The target is the Fe2OG dioxygenase domain of the PKHD-type hydroxylase CYB_2270 from Synechococcus sp.

Target sequence: LIHSILISCYEAGMSYGTHTDDALMLDRHQLMRTDISFTLFLSAPEDYDGGELKIESSEGEQAYKLPAGALILYPASTLHRVEPVTRGIRYAAVSWVQS

Starting minibinder: MIKIFNLADYELEEAPEPGDDYAYLIRIQVDDKTILTIILFLPEKTDDPARFDFKKAKVRITSQ

This is the structural model for those sequences.
Amino acid sequence: LIHSILISCYEAGMSYGTHTDDALMLDRHQLMRTDISFTLFLSAPEDYDGGELKIESSEGEQAYKLPAGALILYPASTLHRVEPVTRGIRYAAVSWVQS
Amino acid sequence: MIKIFNLADYELEEAPEPGDDYAYLIRIQVDDKTILTIILFLPEKTDDPARFDFKKAKVRITSQ
Repeated sequence: LIHSILISCYEAGMSYGTHTDDALMLDRHQLMRTDISFTLFLSAPEDYDGGELKIESSEGEQAYKLPAGALILYPASTLHRVEPVTRGIRYAAVSWVQS
Repeated sequence: MIKIFNLADYELEEAPEPGDDYAYLIRIQVDDKTILTIILFLPEKTDDPARFDFKKAKVRITSQ
């Protein structure tokens, strides 16, 4: 089961502070358990400044600013954030998967 | 565990689409139970995933 796709758009000055994603989400009047978060990068990394996806792991914090067309998956319970975008626009498609 | 997949590494299937858009389908097995099907709708035909203009894409993703 997969959540409806959300298009994420960060312009200069936008960020998202450290959080986990919700464990339960409502999609089209149906509750679903969210096990896996995913992000499909739609903007090329050279098209914006900042905007790194930072994810906490057992080895510390890792930063991801992947090419357009790259898909990253991580447990929805994982702490993560999006660093401020300082130039350009960061587009991504985000969703969640019930495993 | 963090997993990363690059759509350009996968076989691209062109699907018929009514209207002016071109539909491209990519299947990725992300774990032993789950296959994601990513469908990109683009206003321009391209046969090279490295040249996709993802900013103009409409995206659908399904799982099995």

Every structure and binding outcome here comes from computation rather than experiment.

## Mutant 1

If I2→T, L36→F, I38→M and I61→V are made, the binder is predicted to bind much worse than the starting design. Binder I2, in a loop, lies against target I55, Y64 and I72, whereas the smaller, polar threonine reaches only I72. The new F36 and M38 both meet target F38 and L71, and V61 keeps the partners of I61. Lost hydrophobic cover at position 2 is a plausible cost, though it is not tested alone.

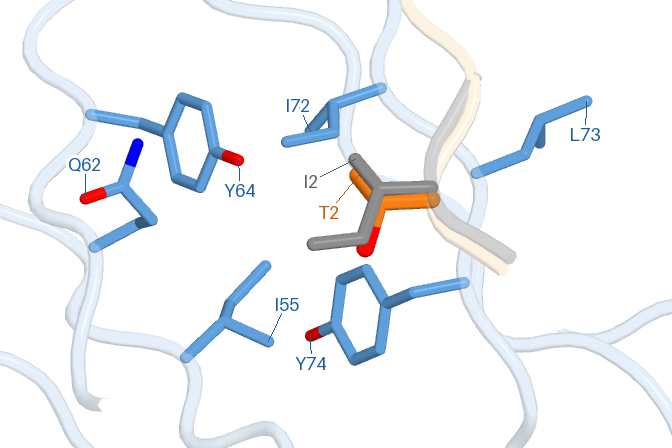
I2→T near target I55, Y64 and I72, with the old side chain gray, the new one orange and target residues blue. The close-ups each come from a single predicted structure, whose polar contacts are dashed; the text follows the consensus of the predictions, so the two can differ.

## Mutant 2

When it comes to I28→V, A50→S, R60→E and S63→N, predicted binding stays about where it was. Binder positions 28, 50 and 60 have little or no contact with the target. N63 gives up the serine's contact with target I2 but rests against target L1 and hydrogen-bonds to its backbone, apparently an even trade. The starting design stays.

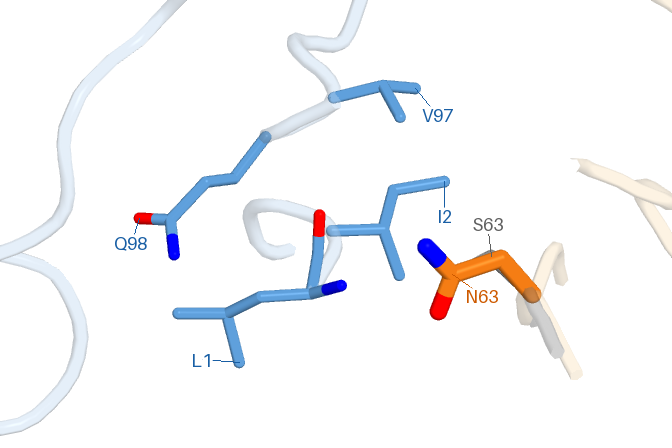
S63→N beside target L1, I2, V97 and Q98.

## Mutant 3

With V59→A and I61→F, the binder is expected to bind less tightly. Both sit in its fifth strand. V59 grazes target I5, L40 and L42, and alanine grazes only I5. F61 keeps target I2, I5 and F38 and adds L40 and A93, so a wider reach is not enough. The ring may crowd this hydrophobic surface, or the alanine may leave a gap.

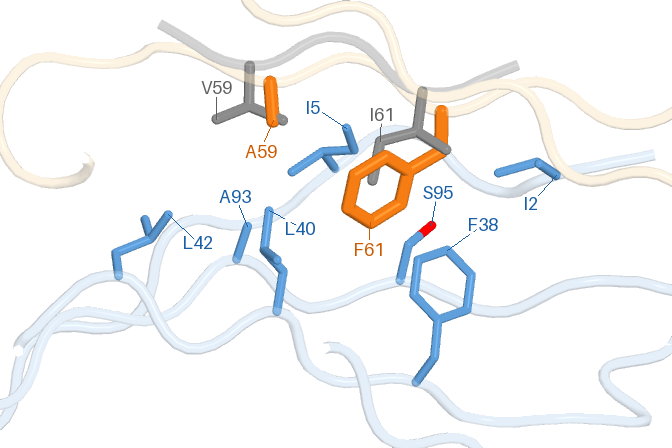
I61→F and V59→A among target I2, I5, F38, L40, L42 and A93.

## Mutant 4

Under F5→W, F54→I, V59→E and S63→W, predicted affinity moves sharply downward. No reliable bound arrangement emerges, so the new contacts are unknown. In the starting design, binder F5 covers target L71 and L73, and F54 covers target L42, A68 and G69. Reshaping both aromatic residues while putting a charge at 59, near hydrophobic side chains, offers several possible causes.

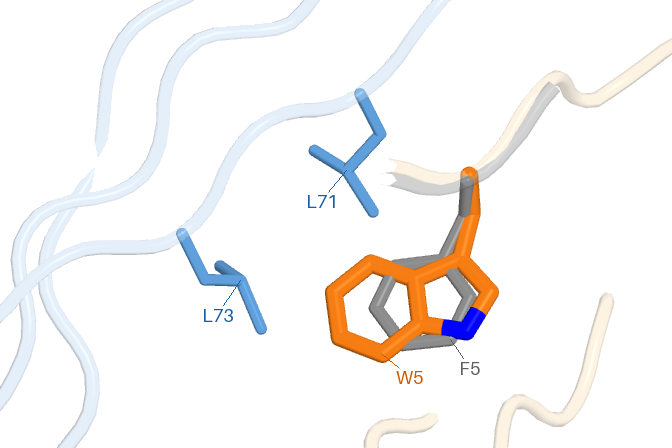
F5→W beside target L71 and L73.

## Mutant 5

Once I61→V alone is in the sequence, predicted affinity is higher. Valine keeps target I2, I5 and F38 with one carbon fewer. Meanwhile binder L36 gains target F38, and binder V59 gains target L40 and A93, suggesting that the smaller side chain lets its neighbors settle closer. It also points to the other replacements as the source of mutant 1's drop. This becomes the best design so far.

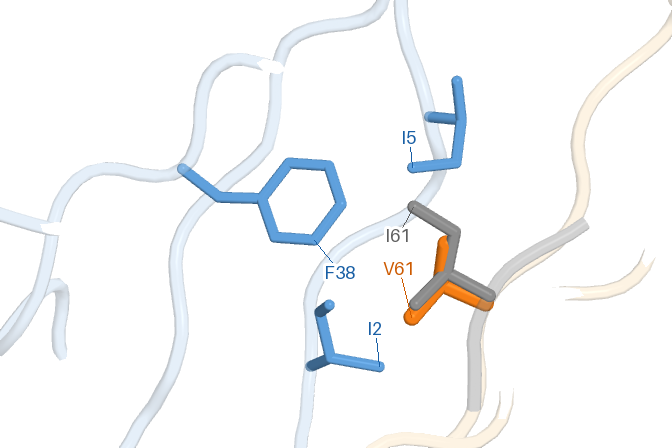
I61→V facing target I2, I5 and F38.

## Mutant 6

If I4→V, I38→V, R60→H and S63→V are made, the binder is predicted to bind worse than the best design so far. In the first strand, binder I4 spans target Y64, L66 and I72, and valine falls short of Y64. V63 touches target I2 but lacks the serine's hydrogen bond to the target L1 backbone. Positions 38 and 60 lose only faint contacts. The losses at 4 and 63 seem the likelier causes, and binder L36 reaching target L73 does not compensate.

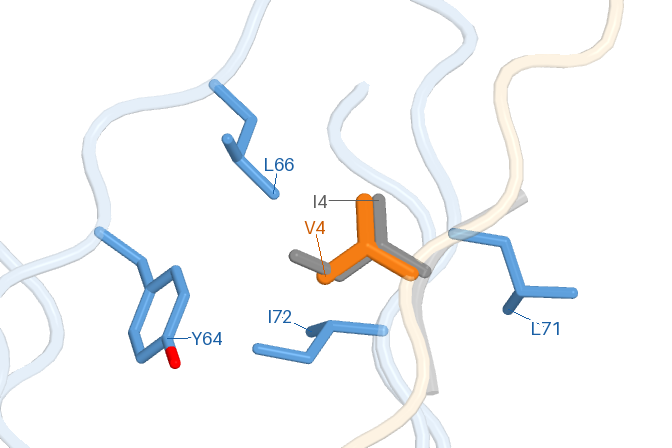
I4→V near target Y64, L66, L71 and I72.

## Mutant 7

As for F5→L and V30→R, predicted binding gets much worse. The complex cannot be placed with confidence. In the best design so far, binder F5 and V30, from the first and third strands, both rest on target L73. Removing the ring and bringing a long, charged arginine to the same leucine could disrupt that nonpolar cluster.

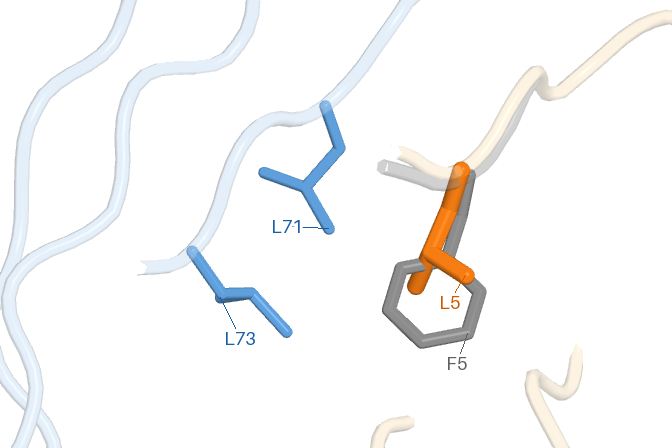
F5→L next to target L71 and L73.

## Mutant 8

With F5→Y and L36→E, the binder is expected to bind far less tightly. Again there is no dependable model of the complex. Tyrosine adds a hydroxyl to the ring facing target L71 and L73, while glutamate replaces a leucine lying against target F38. Burying a polar group without a partner is costly, and either replacement might do that.

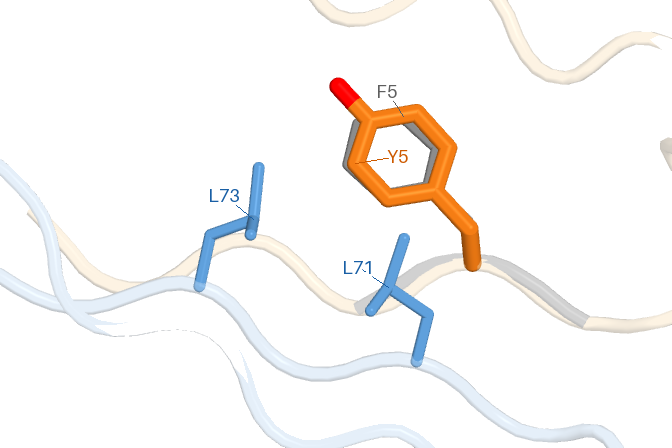
F5→Y alongside target L71 and L73.

## Mutant 9

Under I4→L and F5→I, computed affinity moves steeply downward. Binder L4 keeps target Y64 and I72 but loses L66. Binder I5 retains the backbone hydrogen bond and side-chain contact with target L71, yet misses L73. Binder V59 also loses target A93, while binder K3 gains target L73 and binder D31 hydrogen-bonds to target S99. The strand still pairs with the target, so side-chain shape seems to matter beyond hydrophobicity alone.

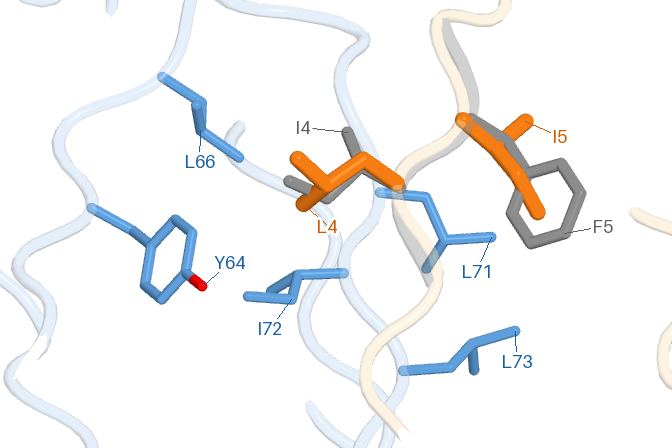
I4→L and F5→I against target Y64, L66, L71, I72 and L73.

## Mutant 10

Once M1→Q and V30→I are in the sequence, affinity is predicted to be higher. At the binder's N-terminus, M1 only brushes target L73, Y74 and P75, while glutamine settles against P75. I30 keeps target L73, and its extra carbon may fill the space there better. Binder S63 also regains target I2. The two replacements cannot be credited separately, and both carry forward into the new best design so far.

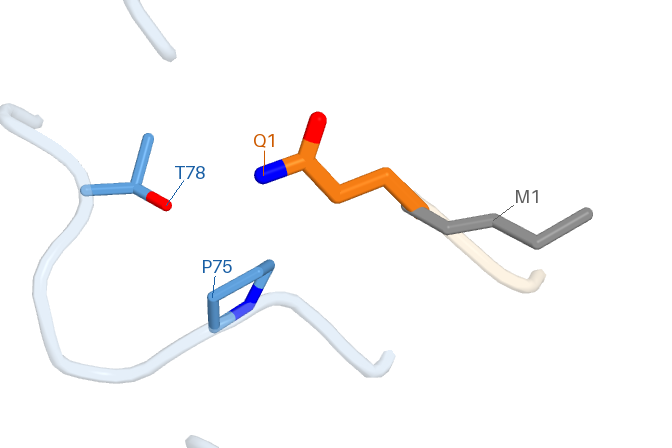
M1→Q near target P75 and T78.

## Mutant 11

If L7→M and K55→H are made, the binder is predicted to bind much worse. In the loop after the first strand, binder L7 touches target L40 and G69 and forms a backbone hydrogen bond with G69. Methionine keeps only the G69 touch, although binder Y10 now bonds to that backbone. H55 retains target Y91 but loses the lysine's contact with target S43 and its salt bridge to target D47. Binder I4, I30 and V59 each lose a hydrophobic partner too, suggesting a wider shift in fit.

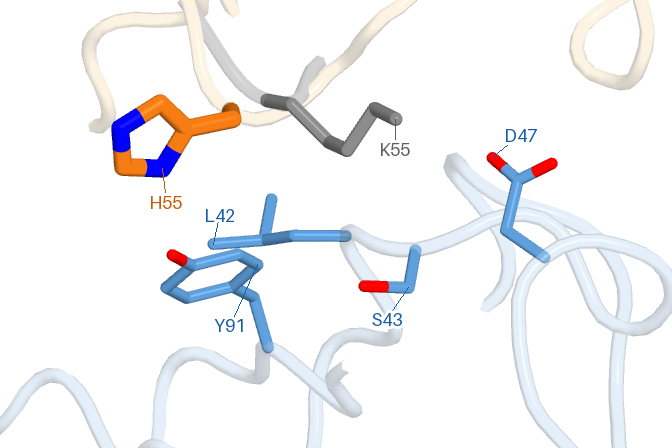
K55→H near target L42, S43, D47 and Y91.

## Mutant 12

When it comes to I4→M, D31→N, F54→L and S63→E, modelled binding gets far worse. Binder M4 loses target L66, as leucine did, and binder L54 keeps target L42 and A68 but no longer covers G69. Contacts at binder positions 31 and 63 are unchanged. A flat ring can lie close over a glycine, so the loss at 54 may add to the poorer fit at 4.

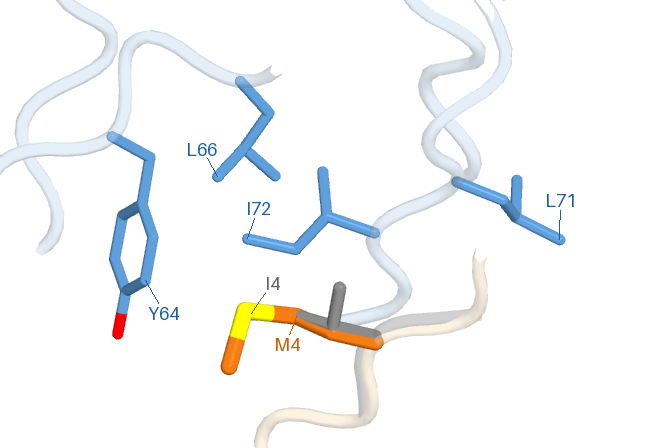
I4→M beside target Y64, L66, L71 and I72.

## Mutant 13

With F5→L, L36→F, K55→Y and V59→F, the binder is expected to bind much less tightly. Its position on the target is too uncertain to read contacts from. The ring over target L71 and L73 is gone again, and new rings replace residues that met target F38, Y91 and I5. Crowding is possible, but no single cause can be picked out.

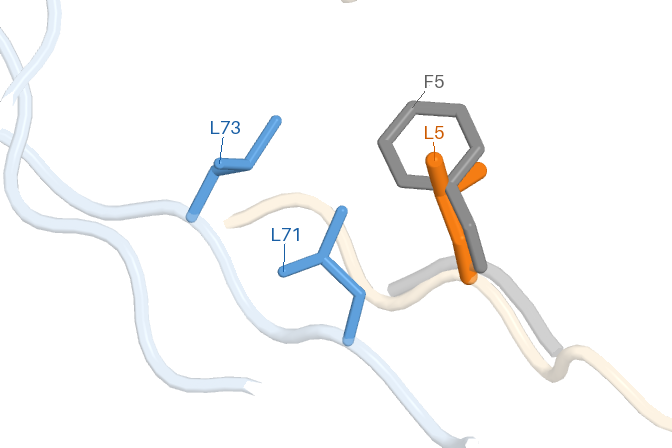
F5→L by target L71 and L73.

## Mutant 14

Under F41→I, D48→S, K55→V and V59→I, predicted affinity moves upward. Binder positions 41 and 48 make no lasting target contact before or after. V55 gives up target S43 and the D47 salt bridge, keeps Y91 and gains L42. I59 keeps target I5 and trades A93 for L40 and L42, while binder I38 loses target F38. Better hydrophobic cover around target L42 may explain the gain, and the salt bridge appears dispensable, so its loss alone is unlikely to explain mutant 11. All four replacements enter the best design so far.

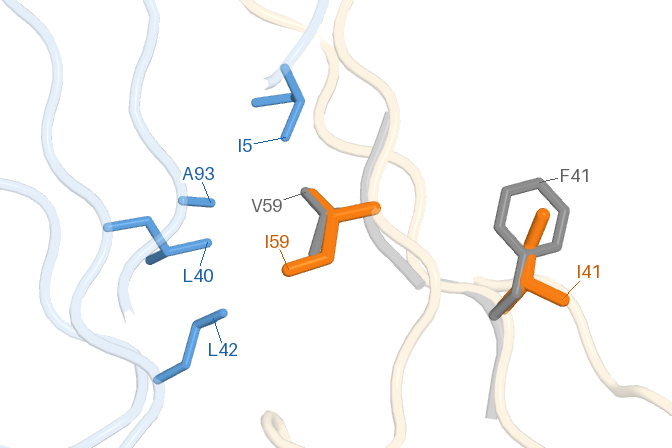
V59→I and F41→I, shown with target I5, L40, L42 and A93.

## Mutant 15

Once T34→H and S63→K are in the sequence, expected affinity is essentially unchanged. Binder H34 reaches target S99, where threonine had no regular partner. K63 lies along target L1, I2 and V97, hydrogen-bonding to the backbone of target Q98 instead of L1. These added contacts involve the target chain's ends and may be too exposed to contribute much. Neither replacement is kept.

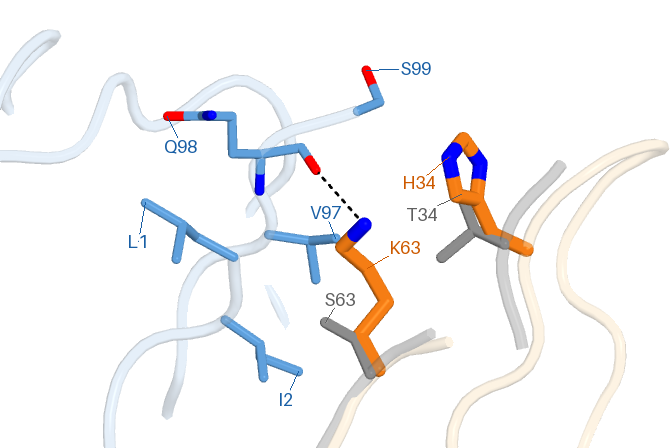
S63→K and T34→H near target L1, I2, V97, Q98 and S99.

## Mutant 16

If Q1→L, P43→K, F54→W and S63→H are made, the binder is predicted to bind far worse. No trustworthy binding arrangement is found. In the best design so far, binder Q1 now only skims the target and P43 has no regular contact. Tryptophan may be too large for the place of F54 against target L42, A68 and G69, though losing the proline could also alter a binder loop.

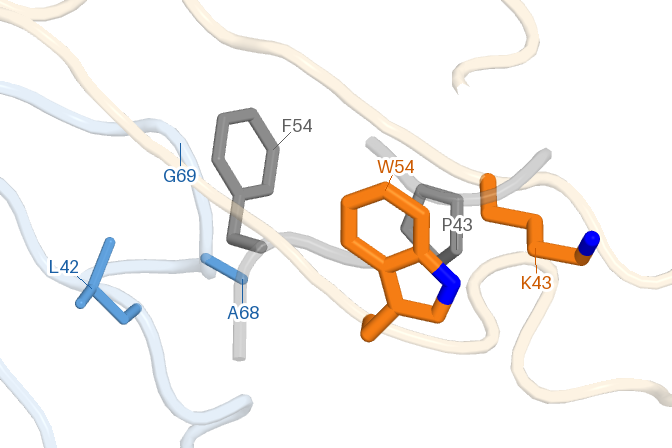
F54→W and P43→K laid onto the earlier design's pose, with target L42, A68 and G69.

## What the predictions favor

The best design overall is mutant 14, which carries M1→Q, V30→I, F41→I, D48→S, K55→V, V59→I and I61→V and is predicted to bind far better than the start.

Final sequence: QIKIFNLADYELEEAPEPGDDYAYLIRIQIDDKTILTIILILPEKTDSPARFDFVKAKIRVTSQ

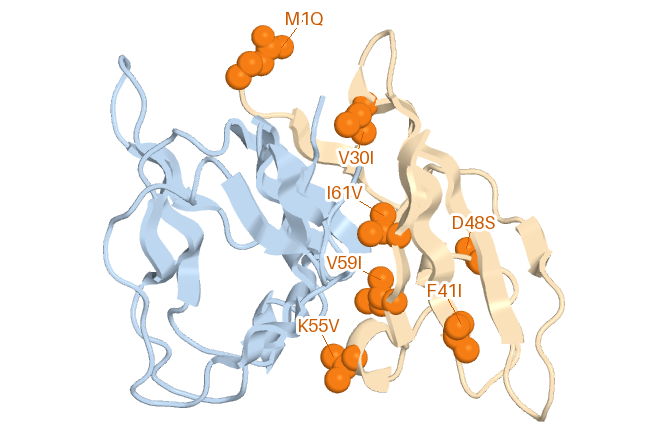
The whole final complex, with the target pale blue, the binder pale orange and side chains that differ from the start as orange spheres.

The predictions favor a binder strand paired with the target's backbone, through hydrogen bonds from binder K3, F5 and L7 to target L73, L71 and G69. Closely fitted hydrophobic side chains surround it: isoleucines at binder 2 and 4 against target Y64 and I72, phenylalanine at 5 over target L71 and L73, leucine at 7 against target L40, and phenylalanine at 54 over target L42, A68 and G69. Every mutant altering these five positions fares worse, though always with other replacements present.

Elsewhere, modest aliphatic side chains are favored: binder I30 on target L73, L36 on target F38, V55 and I59 around target L42, and V61 against target I2, I5 and F38. Only the valine at 61 shows its benefit in isolation. Binder position 63 tolerates serine, asparagine or lysine, each hydrogen-bonding to target backbone.

The predictions argue against charges at binder 30, 36 or 59, against rings at 36, 55, 59 or 61, and against assuming that extra contacts mean tighter binding.